Scientist: The target is a response regulator transcription factor from a Betaproteobacteria bacterium.

Target sequence: MNMSDKGGQRYAERTDDIFSVLKRNSAKDSLTRHVQPAHQLRVLLIEDSPIIRSRLVEALSEIANVEVTGQAENESDALVLLRQHKWDAVVLDLQLRGGTGLGVLKGIGGTRSPGAKVIVFTNYAFPQYRDRSLSLGADYFFDKAREFHRVREVLEDMAKETSGLH

Starting binder: QESEEERRRLRDRLVSKLIRQLEAKVKRSMKSKEGRESASDDFLEKILKAVRKLRNYSNEEDIKEAVKGIYKKL

Backbone model:
């Protein structure tokens, strides 16, 4: 390791003093690196509660390269969205204002793009609902009370894979 | 104001209690041979819809009656 630490003209690479590392990781770098124009993972959110839906949009939008591009609160609107828009993932509650998320799963059928994922995210995390959801084509089933971190992990992994396929 | 907040808290508690009781009843039903072979989309969807309707009631007596009705369907 080499470098003059004085004057700030040059910084050591791996064994740099801590101040040069902190300067490179300044808030400026953090802010600009998160706003780069990358291909966005398109997520649809199907949730009947306006309060929960707003919180999920905020949380999902914090994920790098993920964008919530459509929302619905009932089965019929969800199916319109899913059929008329390109999507990479859908986050789907089973309890809806009209119809059900099971009805949405049945209606997706073969209209799904390659690589698209269906993530059930629900307070009805009972084995019978999980088994039925998975049998109807859900890729993941997570408990809304405990497992938002799993939803985030799936979407982060998907966004990284899409970015790495350049 | 205060009674509205109390009604919301009561509603949330009753819905939570219903979910726990539905879980227990579903578990018991699914341990039986009939339950493992006969749980249908119609049954599962009826429960989702019935519980969703609980959020539409504004007083305790109506909620209690709706819960009783859900149990009869289970």
């Amino acid at each position: 390791m080499n470098m003059s630490d004085k004057g700030g003209q040059r910084y050591a690479e791996r064994t740099d003093d801590i101040f040069s590392v902190l300067k490179r990781n300044s808030a400026k770098d953090s802010l600009t690196r998160h706003v780069q124009p990358a291909h966005q993972l398109r997520v649809l959110l199907i949730e009947d509660s306006p309060i929960i839906r707003s919180r999920l949009v905020e949380a999902l939008s914090e994920i790098a390269n993920v964008e919530v591009t459509g929302q619905a609160e009932n089965e019929s609107d969800a199916l319109v969205l899913l059929r008329q828009h390109k999507w990479d993932a859908v986050v789907l509650d089973l309890q809806l204002r009209g119809g059900t998320g099971l009805g949405v799963l049945k209606g997706i059928g073969g209209t799904r793009s390659p690589g698209a994922k269906v993530i059930v995210f629900t307070n009805y995390a009972f084995p019978q609902y999980r088994d039925r959801s998975l049998s109807l084509g859900a890729d993941y089933f997570f408990d809304k009370a405990r497992e938002f971190h799993r939803v985030r992990e799936v979407l982060e992994d998907m966004a990284k894979e899409t970015s790495g396929l350049h | 104001q205060e009674s509205e907040e109390e009604r919301r808290r009561l509603r949330d508690r009753l819905v939570s209690k219903l979910i726990r009781q539905l879980e227990a009843k579903v578990k018991r039903s699914m341990k039986s041979k009939e339950g493992r072979e006969s749980a249908s989309d119609d049954f599962l969807e009826k429960i989702l819809k019935a519980v969703r309707k609980l959020r539409n009631y504004s007083n305790e007596e109506d909620i209690k009656e709706a819960v009783k009705g859900i149990y009869k369907k289970l």

All structures and binding effects here are predicted from modelled interfaces, not measured.

Is predicted binding better after Leu44Met and Val51Ala in the binder's second helix, or not?

Colleague: Not better; about unchanged, so the starting design remains the parent, our best so far. Like leucine, the greasy Met44 lies against the target's Gln128, Tyr129 and Arg132. Ala51 rests on target Tyr124, which valine only grazed. The binder shifts, gaining first-helix packing but losing Glu45's hydrogen bonds, and these changes may cancel.

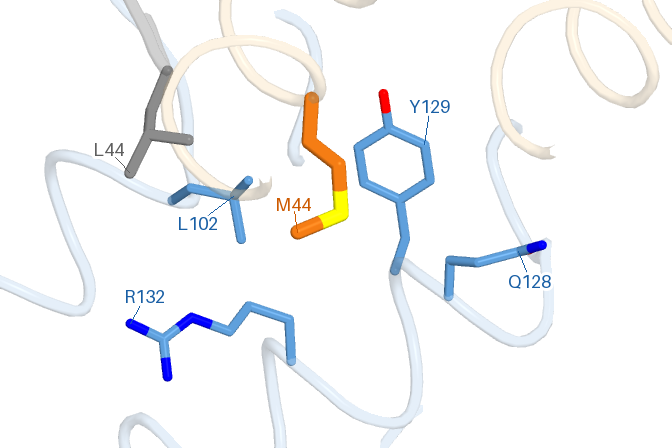
Leu44Met by target Gln128, Tyr129 and Arg132, with the old side chain gray, the new one orange and target residues blue. Here and below, any dashes link polar atoms that lie close in one sampled model; the description keeps to bonds found in a majority of the models.

Scientist: I only have budget for mutants predicted to improve binding. Does Asp41Tyr with Arg52His qualify?

Colleague: It doesn't; predicted binding drops sharply. In the parent's second helix, Asp41 forms salt bridges with the target's Lys106 and Arg132, and Arg52 forms one with target Asp48. The mutant cannot be placed reliably, plausibly because both charges are gone.

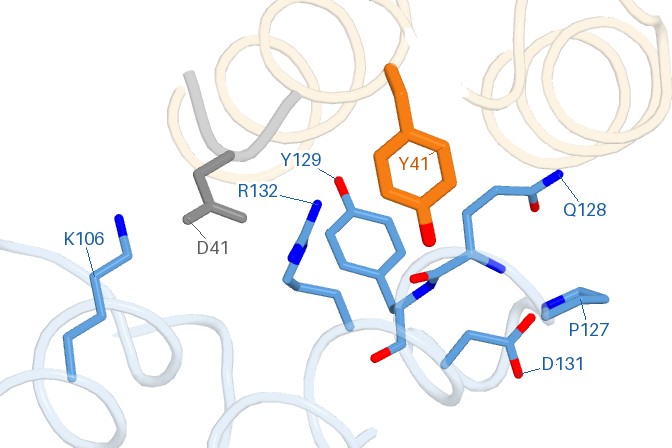
Asp41Tyr overlaid on the parent's pose, near target Lys106 and Arg132.

Scientist: Do Asp41Asn, Leu44Tyr and Ile47Tyr compromise recognition of the target?

Colleague: Yes, predicted recognition suffers badly, and no clear binding mode emerges. Asparagine keeps Asp41's shape but lacks the charge for its salt bridges. Tyrosines might also crowd the target's Tyr129, which Leu44 lies against and Ile47 brushes.

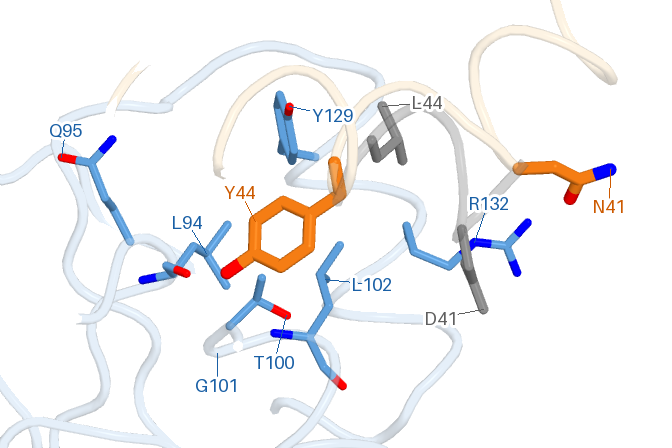
Leu44Tyr and Asp41Asn overlaid on the parent's pose, near target Leu102, Tyr129 and Arg132.

Scientist: I need a binder at least as good as the parent. Does Met30Lys with Glu45Leu clear that bar?

Colleague: No, it is predicted to fall far short. Met30, in a binder loop, touches the target's Gln128, while Glu45 hydrogen-bonds to target Thr100 and Gly103 and pairs with Lys106. Leucine could be awkward among those polar partners, but without a dependable pose the cause stays open.

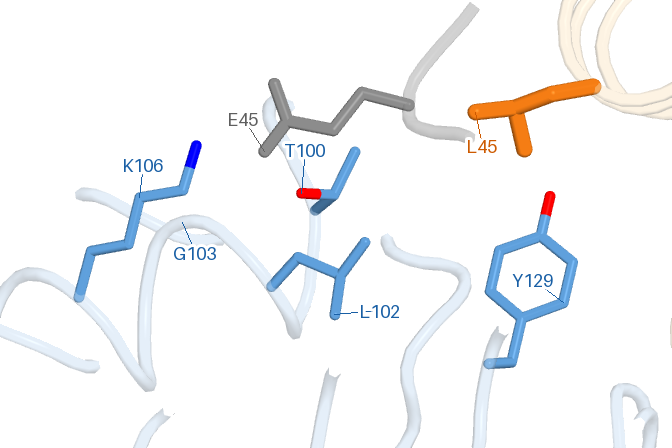
Glu45Leu overlaid on the parent's pose, near target Thr100, Gly103 and Lys106.

Scientist: Is the effect of Ile19Leu with Leu44Met on predicted affinity positive, negative, or null?

Colleague: Positive, and this becomes the parent. In the first helix, Ile19 reached only the target's Phe126; Leu19 also reaches Gln128 and Tyr129. Met44 keeps leucine's contacts. The binder shifts, bringing its Asp12, Val15 and Ser16 onto target Phe126 while giving up Met30's contact and Glu45's hydrogen bonds. Better coverage of that exposed ring may explain the gain, though neither substitution is isolated.

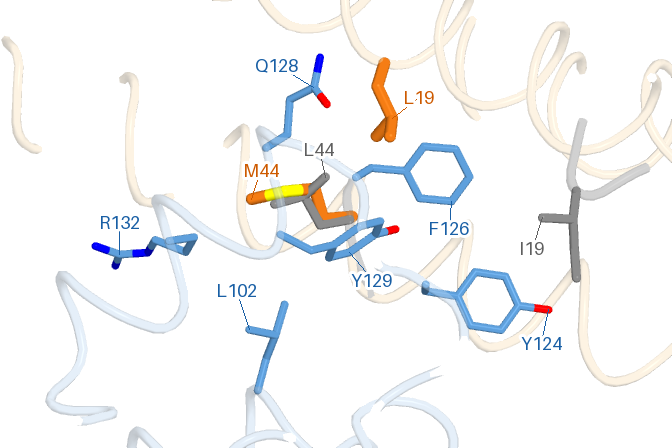
Leu44Met and Ile19Leu beside target Phe126, Gln128 and Tyr129.

Scientist: Is binding better after Asp12Phe, Leu19Thr and Met44Val, or not?

Colleague: Not. It's predicted to be much worse, with no trustworthy pose. Threonine and valine are shorter and branch near the backbone, so they may fail to cover the target's Tyr129 as Leu19 and Met44 do. Phe12 also adds bulk where aspartate met target Phe126.

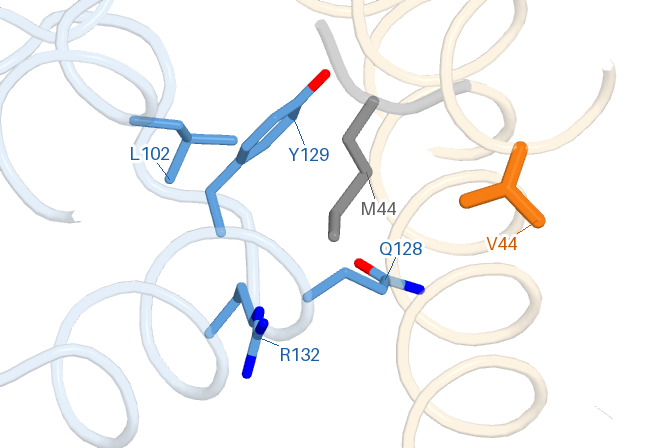
Met44Val overlaid on the parent's pose, near target Leu102, Tyr129 and Arg132.

Scientist: Does Asp12Leu with Arg55Gln earn a place in my budget?

Colleague: It doesn't; predicted binding is essentially flat. Leu12 keeps the contact with the target's Phe126 and adds Tyr124, a natural match for a nonpolar side chain. Gln55 hydrogen-bonds to target Gln95, where this parent's arginine has no lasting contact. The extra contacts bring no evident benefit, so neither substitution is kept.

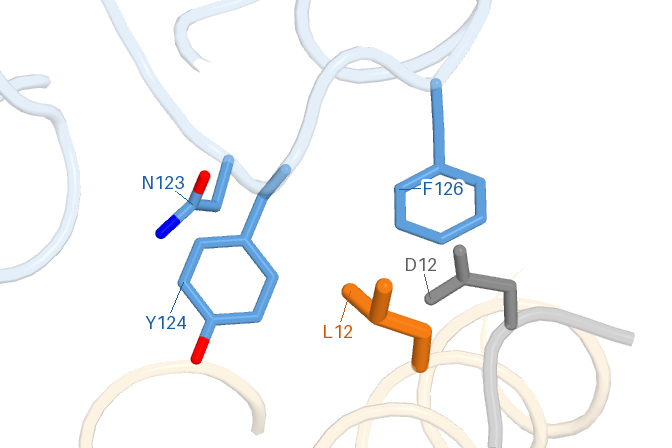
Asp12Leu beside target Tyr124 and Phe126.

Scientist: Do Ser16Ala, Glu45Ala and Arg55Gln compromise recognition?

Colleague: No, predicted recognition improves, and all three carry forward. Ala16 only brushes the target's Phe126, Ala45 gives up the salt bridge to target Lys106, and Gln55 grazes target Gln95. Meanwhile, the binder's Arg11 and Val15 reach target Tyr124, and its Glu23 hydrogen-bonds to target Gln128. Alanine favors helices and may let the binder settle closer. Glu45's charge appears dispensable.

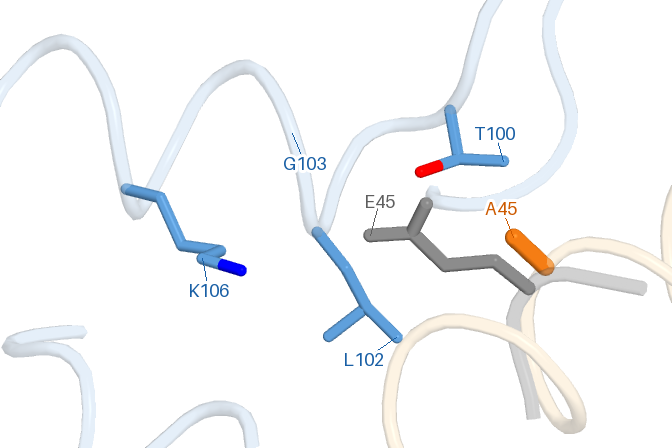
Glu45Ala near target Thr100, Leu102 and Lys106.

Scientist: Is Leu48Asp with Arg52Lys at least as good as the parent?

Colleague: No, it falls far short in the predictions, and its placement is uncertain. The binder's Leu48 nestles among the target's Leu94, Thr100, Tyr124 and Tyr129, where burying a charge would probably be costly. Lysine keeps Arg52's charge but may also contribute.

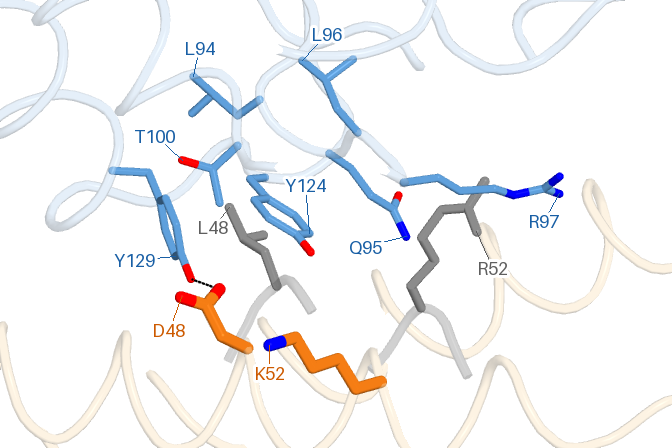
Leu48Asp and Arg52Lys near target Leu94, Gln95, Tyr124 and Tyr129.

Scientist: Is the effect of Glu37Val, Met44Asp and Gln55Arg positive, negative, or null?

Colleague: Strongly negative, by prediction, with no convincing pose. Met44 lies against the target's Leu102 and Tyr129, greasy surfaces that a short, charged aspartate should suit poorly. Valine also replaces an acid resting on target Arg132, and position 55, previously just grazing target Gln95, reverts to arginine.

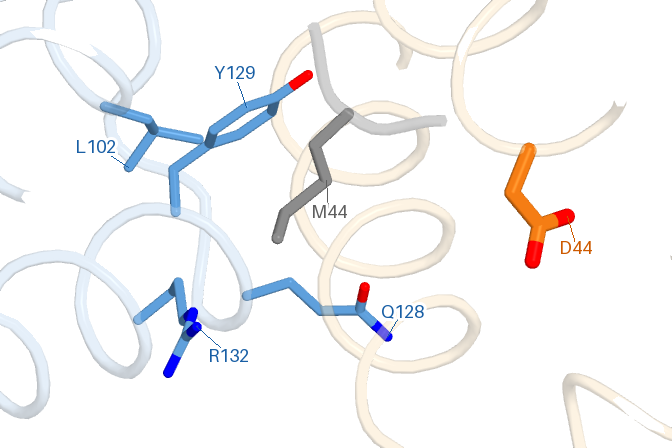
Met44Asp overlaid on the parent's pose, near target Leu102, Tyr129 and Arg132.

Scientist: Is binding better after Val15Ile, Met44Phe and Arg52Trp, or not?

Colleague: Not. It's predicted to be far worse. Ile15 keeps the target's Phe126 but loses Tyr124, and Phe44 loses target Arg132. Trp52 still touches target Gln95 but cannot make the salt bridge to target Asp48. Larger nonpolar side chains apparently don't make up for those losses.

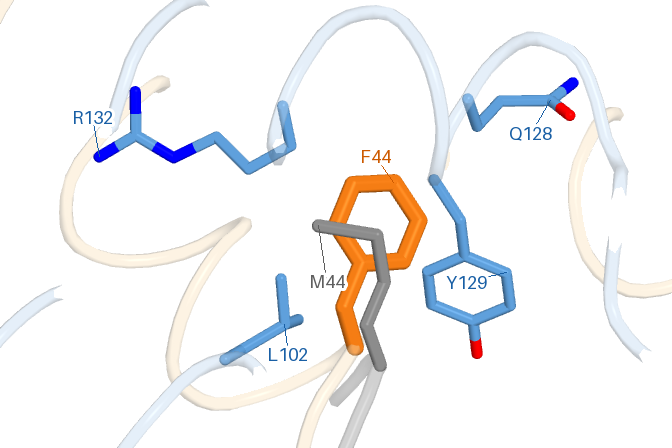
Met44Phe beside target Leu102, Gln128, Tyr129 and Arg132.

Scientist: Does Val15Glu with Met44Leu qualify for my budget?

Colleague: It doesn't; predicted binding plunges, and no pose is reliable. Val15 lies against the target's Tyr124 and Phe126, an unwelcoming place for a charge. Leucine at 44 was accommodated in the starting design, so glutamate is the likelier cause.

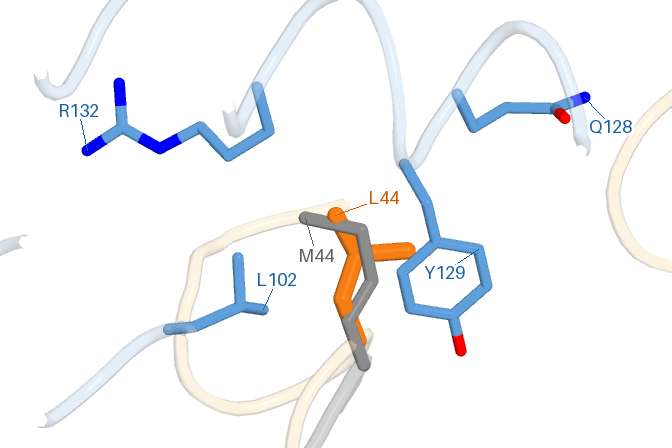
Met44Leu beside target Leu102, Gln128 and Tyr129.

Scientist: Do Glu23Ala, Asp41Glu and Arg52His compromise recognition?

Colleague: Yes, severely, according to the predictions. Ala23 loses the hydrogen bond to the target's Gln128. The longer Glu41 still pairs with target Lys106 but no longer with Arg132. His52 hydrogen-bonds to target Gln95 but drops the bridge to target Asp48. Any of these polar losses could matter.

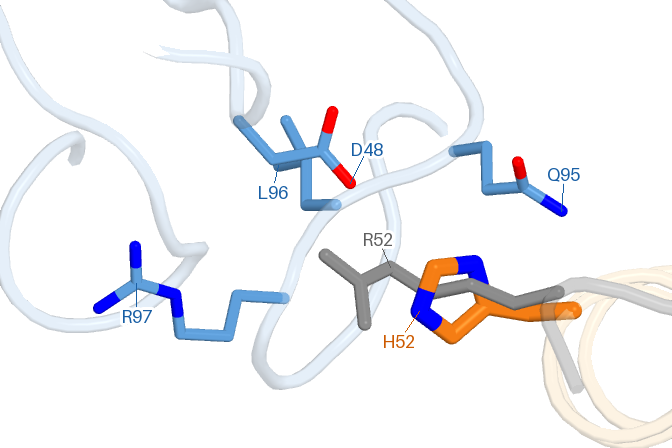
Arg52His near target Asp48, Gln95 and Arg97.

Scientist: Does Glu37Lys with Arg52Lys at least match the parent?

Colleague: No, it is predicted to fall far short. Lys37 hardly reaches the target's Arg132, and swapping an acid for a base there could cause repulsion. Lys52 retains the salt bridge to target Asp48, so suspicion falls on position 37, although lysine at 52 is never tested alone.

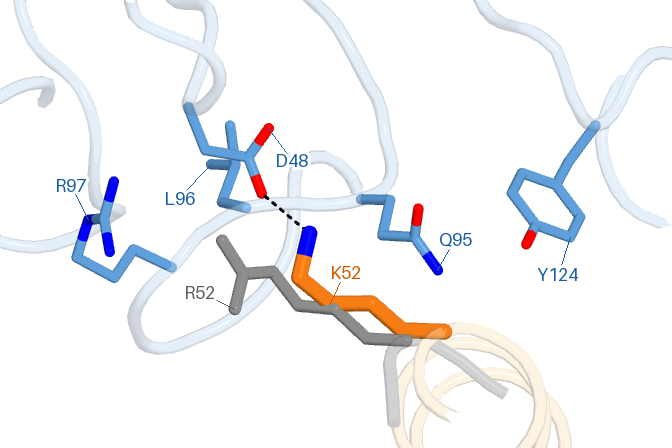
Arg52Lys near target Asp48, Gln95 and Arg97.

Scientist: Is the effect of Arg11Ile with Ser40Met positive, negative, or null?

Colleague: Positive in the predictions, making this the new parent. Ile11, in the first helix, loses arginine's contact with the target's Tyr124, and position 40, in the second, has no lasting contact before or after. The binder's Arg52 is no longer close to the like-charged target Arg97, which might help, but the contacts don't really explain the gain.

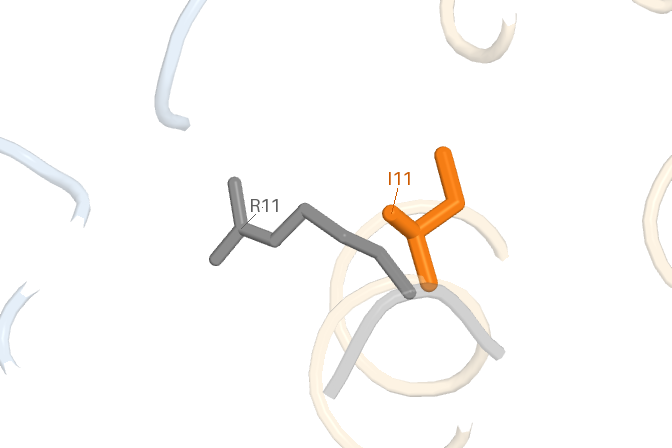
Arg11Ile, with the old binder overlaid on the new pose and no target residue close enough to draw.

Scientist: Is binding better after Met44Phe and Val51Arg, or not?

Colleague: Not. It's predicted to be worse. Phe44 keeps all of methionine's partners, and Arg51 meets the target's Tyr124 as valine did, so lost contacts aren't the explanation. A rigid ring or a long charged side chain may simply fit less comfortably.

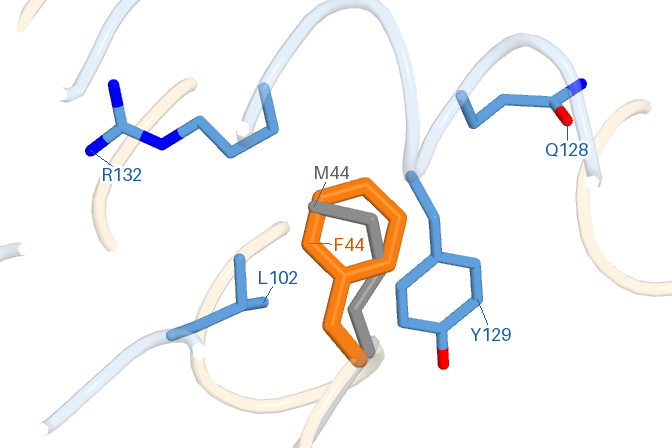
Met44Phe against target Leu102, Gln128, Tyr129 and Arg132.

Scientist: Should my budget cover Arg8Lys, Ala45Val and Gln55Ser?

Colleague: No; predicted binding goes down steeply. Positions 8 and 55 stay clear of the target, but Val45 presses on target Leu102, where alanine merely brushed Thr100. The binder shifts, and its Asp12, Val15 and Ala16 all leave target Phe126. Valine may be levering it away, which would fit the poor result of the Glu45Leu mutant.

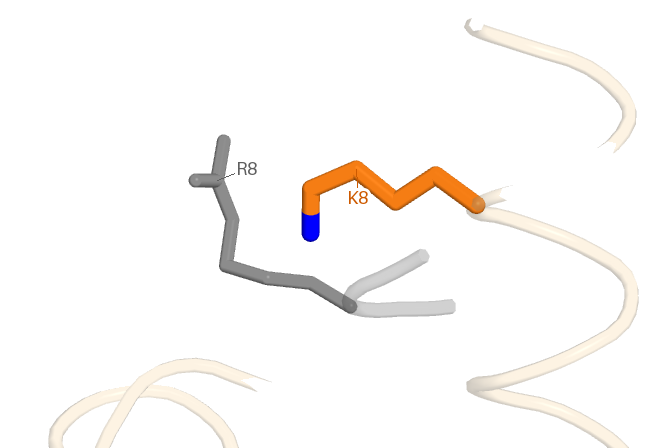
Arg8Lys, with the old binder overlaid on the new pose and no target residue near enough to show.

Scientist: Do Arg7Gln and Arg8Lys compromise recognition?

Colleague: No, predicted recognition is about the same, and the parent stays. Neither arginine, early in the first helix, holds onto the target; Gln7 doesn't either, and Lys8 only grazes target Asn123. That makes Arg8Lys an unlikely cause of the previous drop.

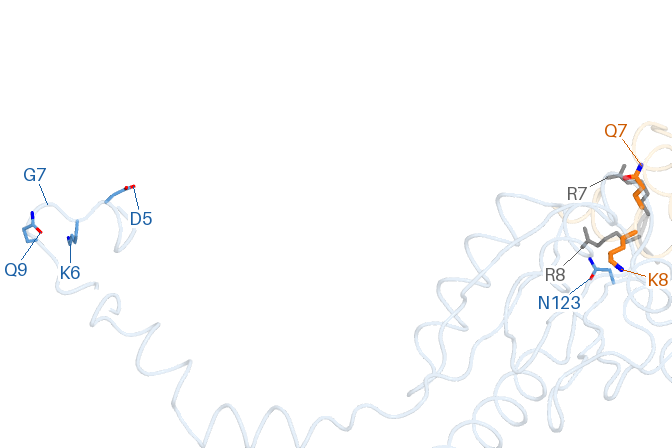
Arg8Lys and Arg7Gln near target Asp5, Lys6, Gln9 and Asn123.

Scientist: Does Glu2Leu with Arg7Gln clear the bar set by the parent?

Colleague: Yes, and it is predicted to surpass it, so both are kept. Neither position, near the binder's amino terminus, makes lasting target contact before or after, leaving the gain unexplained. Arg7Gln was in the previous, neutral mutant, which hints at Glu2Leu without proving it.

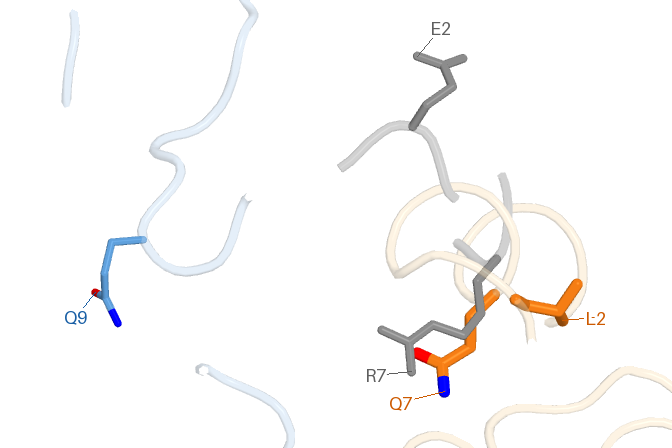
Arg7Gln and Glu2Leu, with target Gln9 drawn.

Scientist: Which design is best overall?

Colleague: That last mutant, predicted to bind far better than the start, with a confidently modelled interface. It carries Glu2Leu, Arg7Gln, Arg11Ile, Ser16Ala, Ile19Leu, Ser40Met, Leu44Met, Glu45Ala and Arg55Gln.

Final binder: QLSEEEQRRLIDRLVAKLLRQLEAKVKRSMKSKEGRESAMDDFMAKILKAVRKLQNYSNEEDIKEAVKGIYKKL

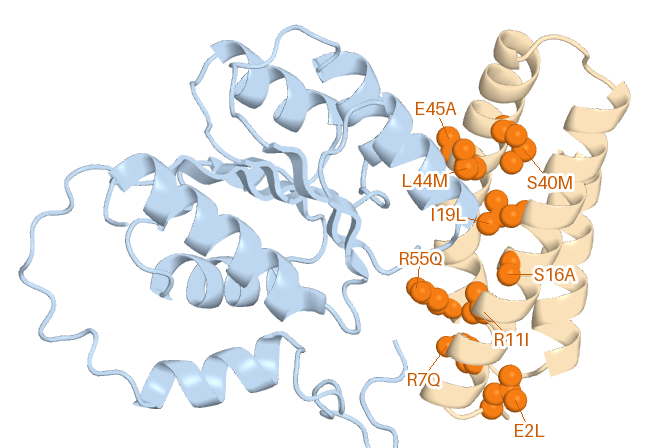
The final complex, with the target pale blue, the binder pale orange and side chains that differ from the start as orange spheres.

Scientist: What does this target want from a binder?

Colleague: The predictions favor a nonpolar core of moderate-sized side chains. The binder's Val15, Ala16 and Leu19 cover the target's Phe126, while binder Met44, Leu48 and Val51 cover the patch formed by target Leu94, Leu102, Tyr124 and Tyr129. Around that core, they favor matched polar partners: binder Glu37 and Asp41 facing the target's Arg132 and Lys106, binder Arg52 facing target Asp48, and binder Glu23 hydrogen-bonding to target Gln128.

Since every mutant combines substitutions, the cautions are inferences. The predictions argue against charges at binder positions 15, 44 and 48, aromatic rings or short side chains at 44, leucine or valine in place of alanine at 45, and removing or reversing the charges at 37, 41 and 52.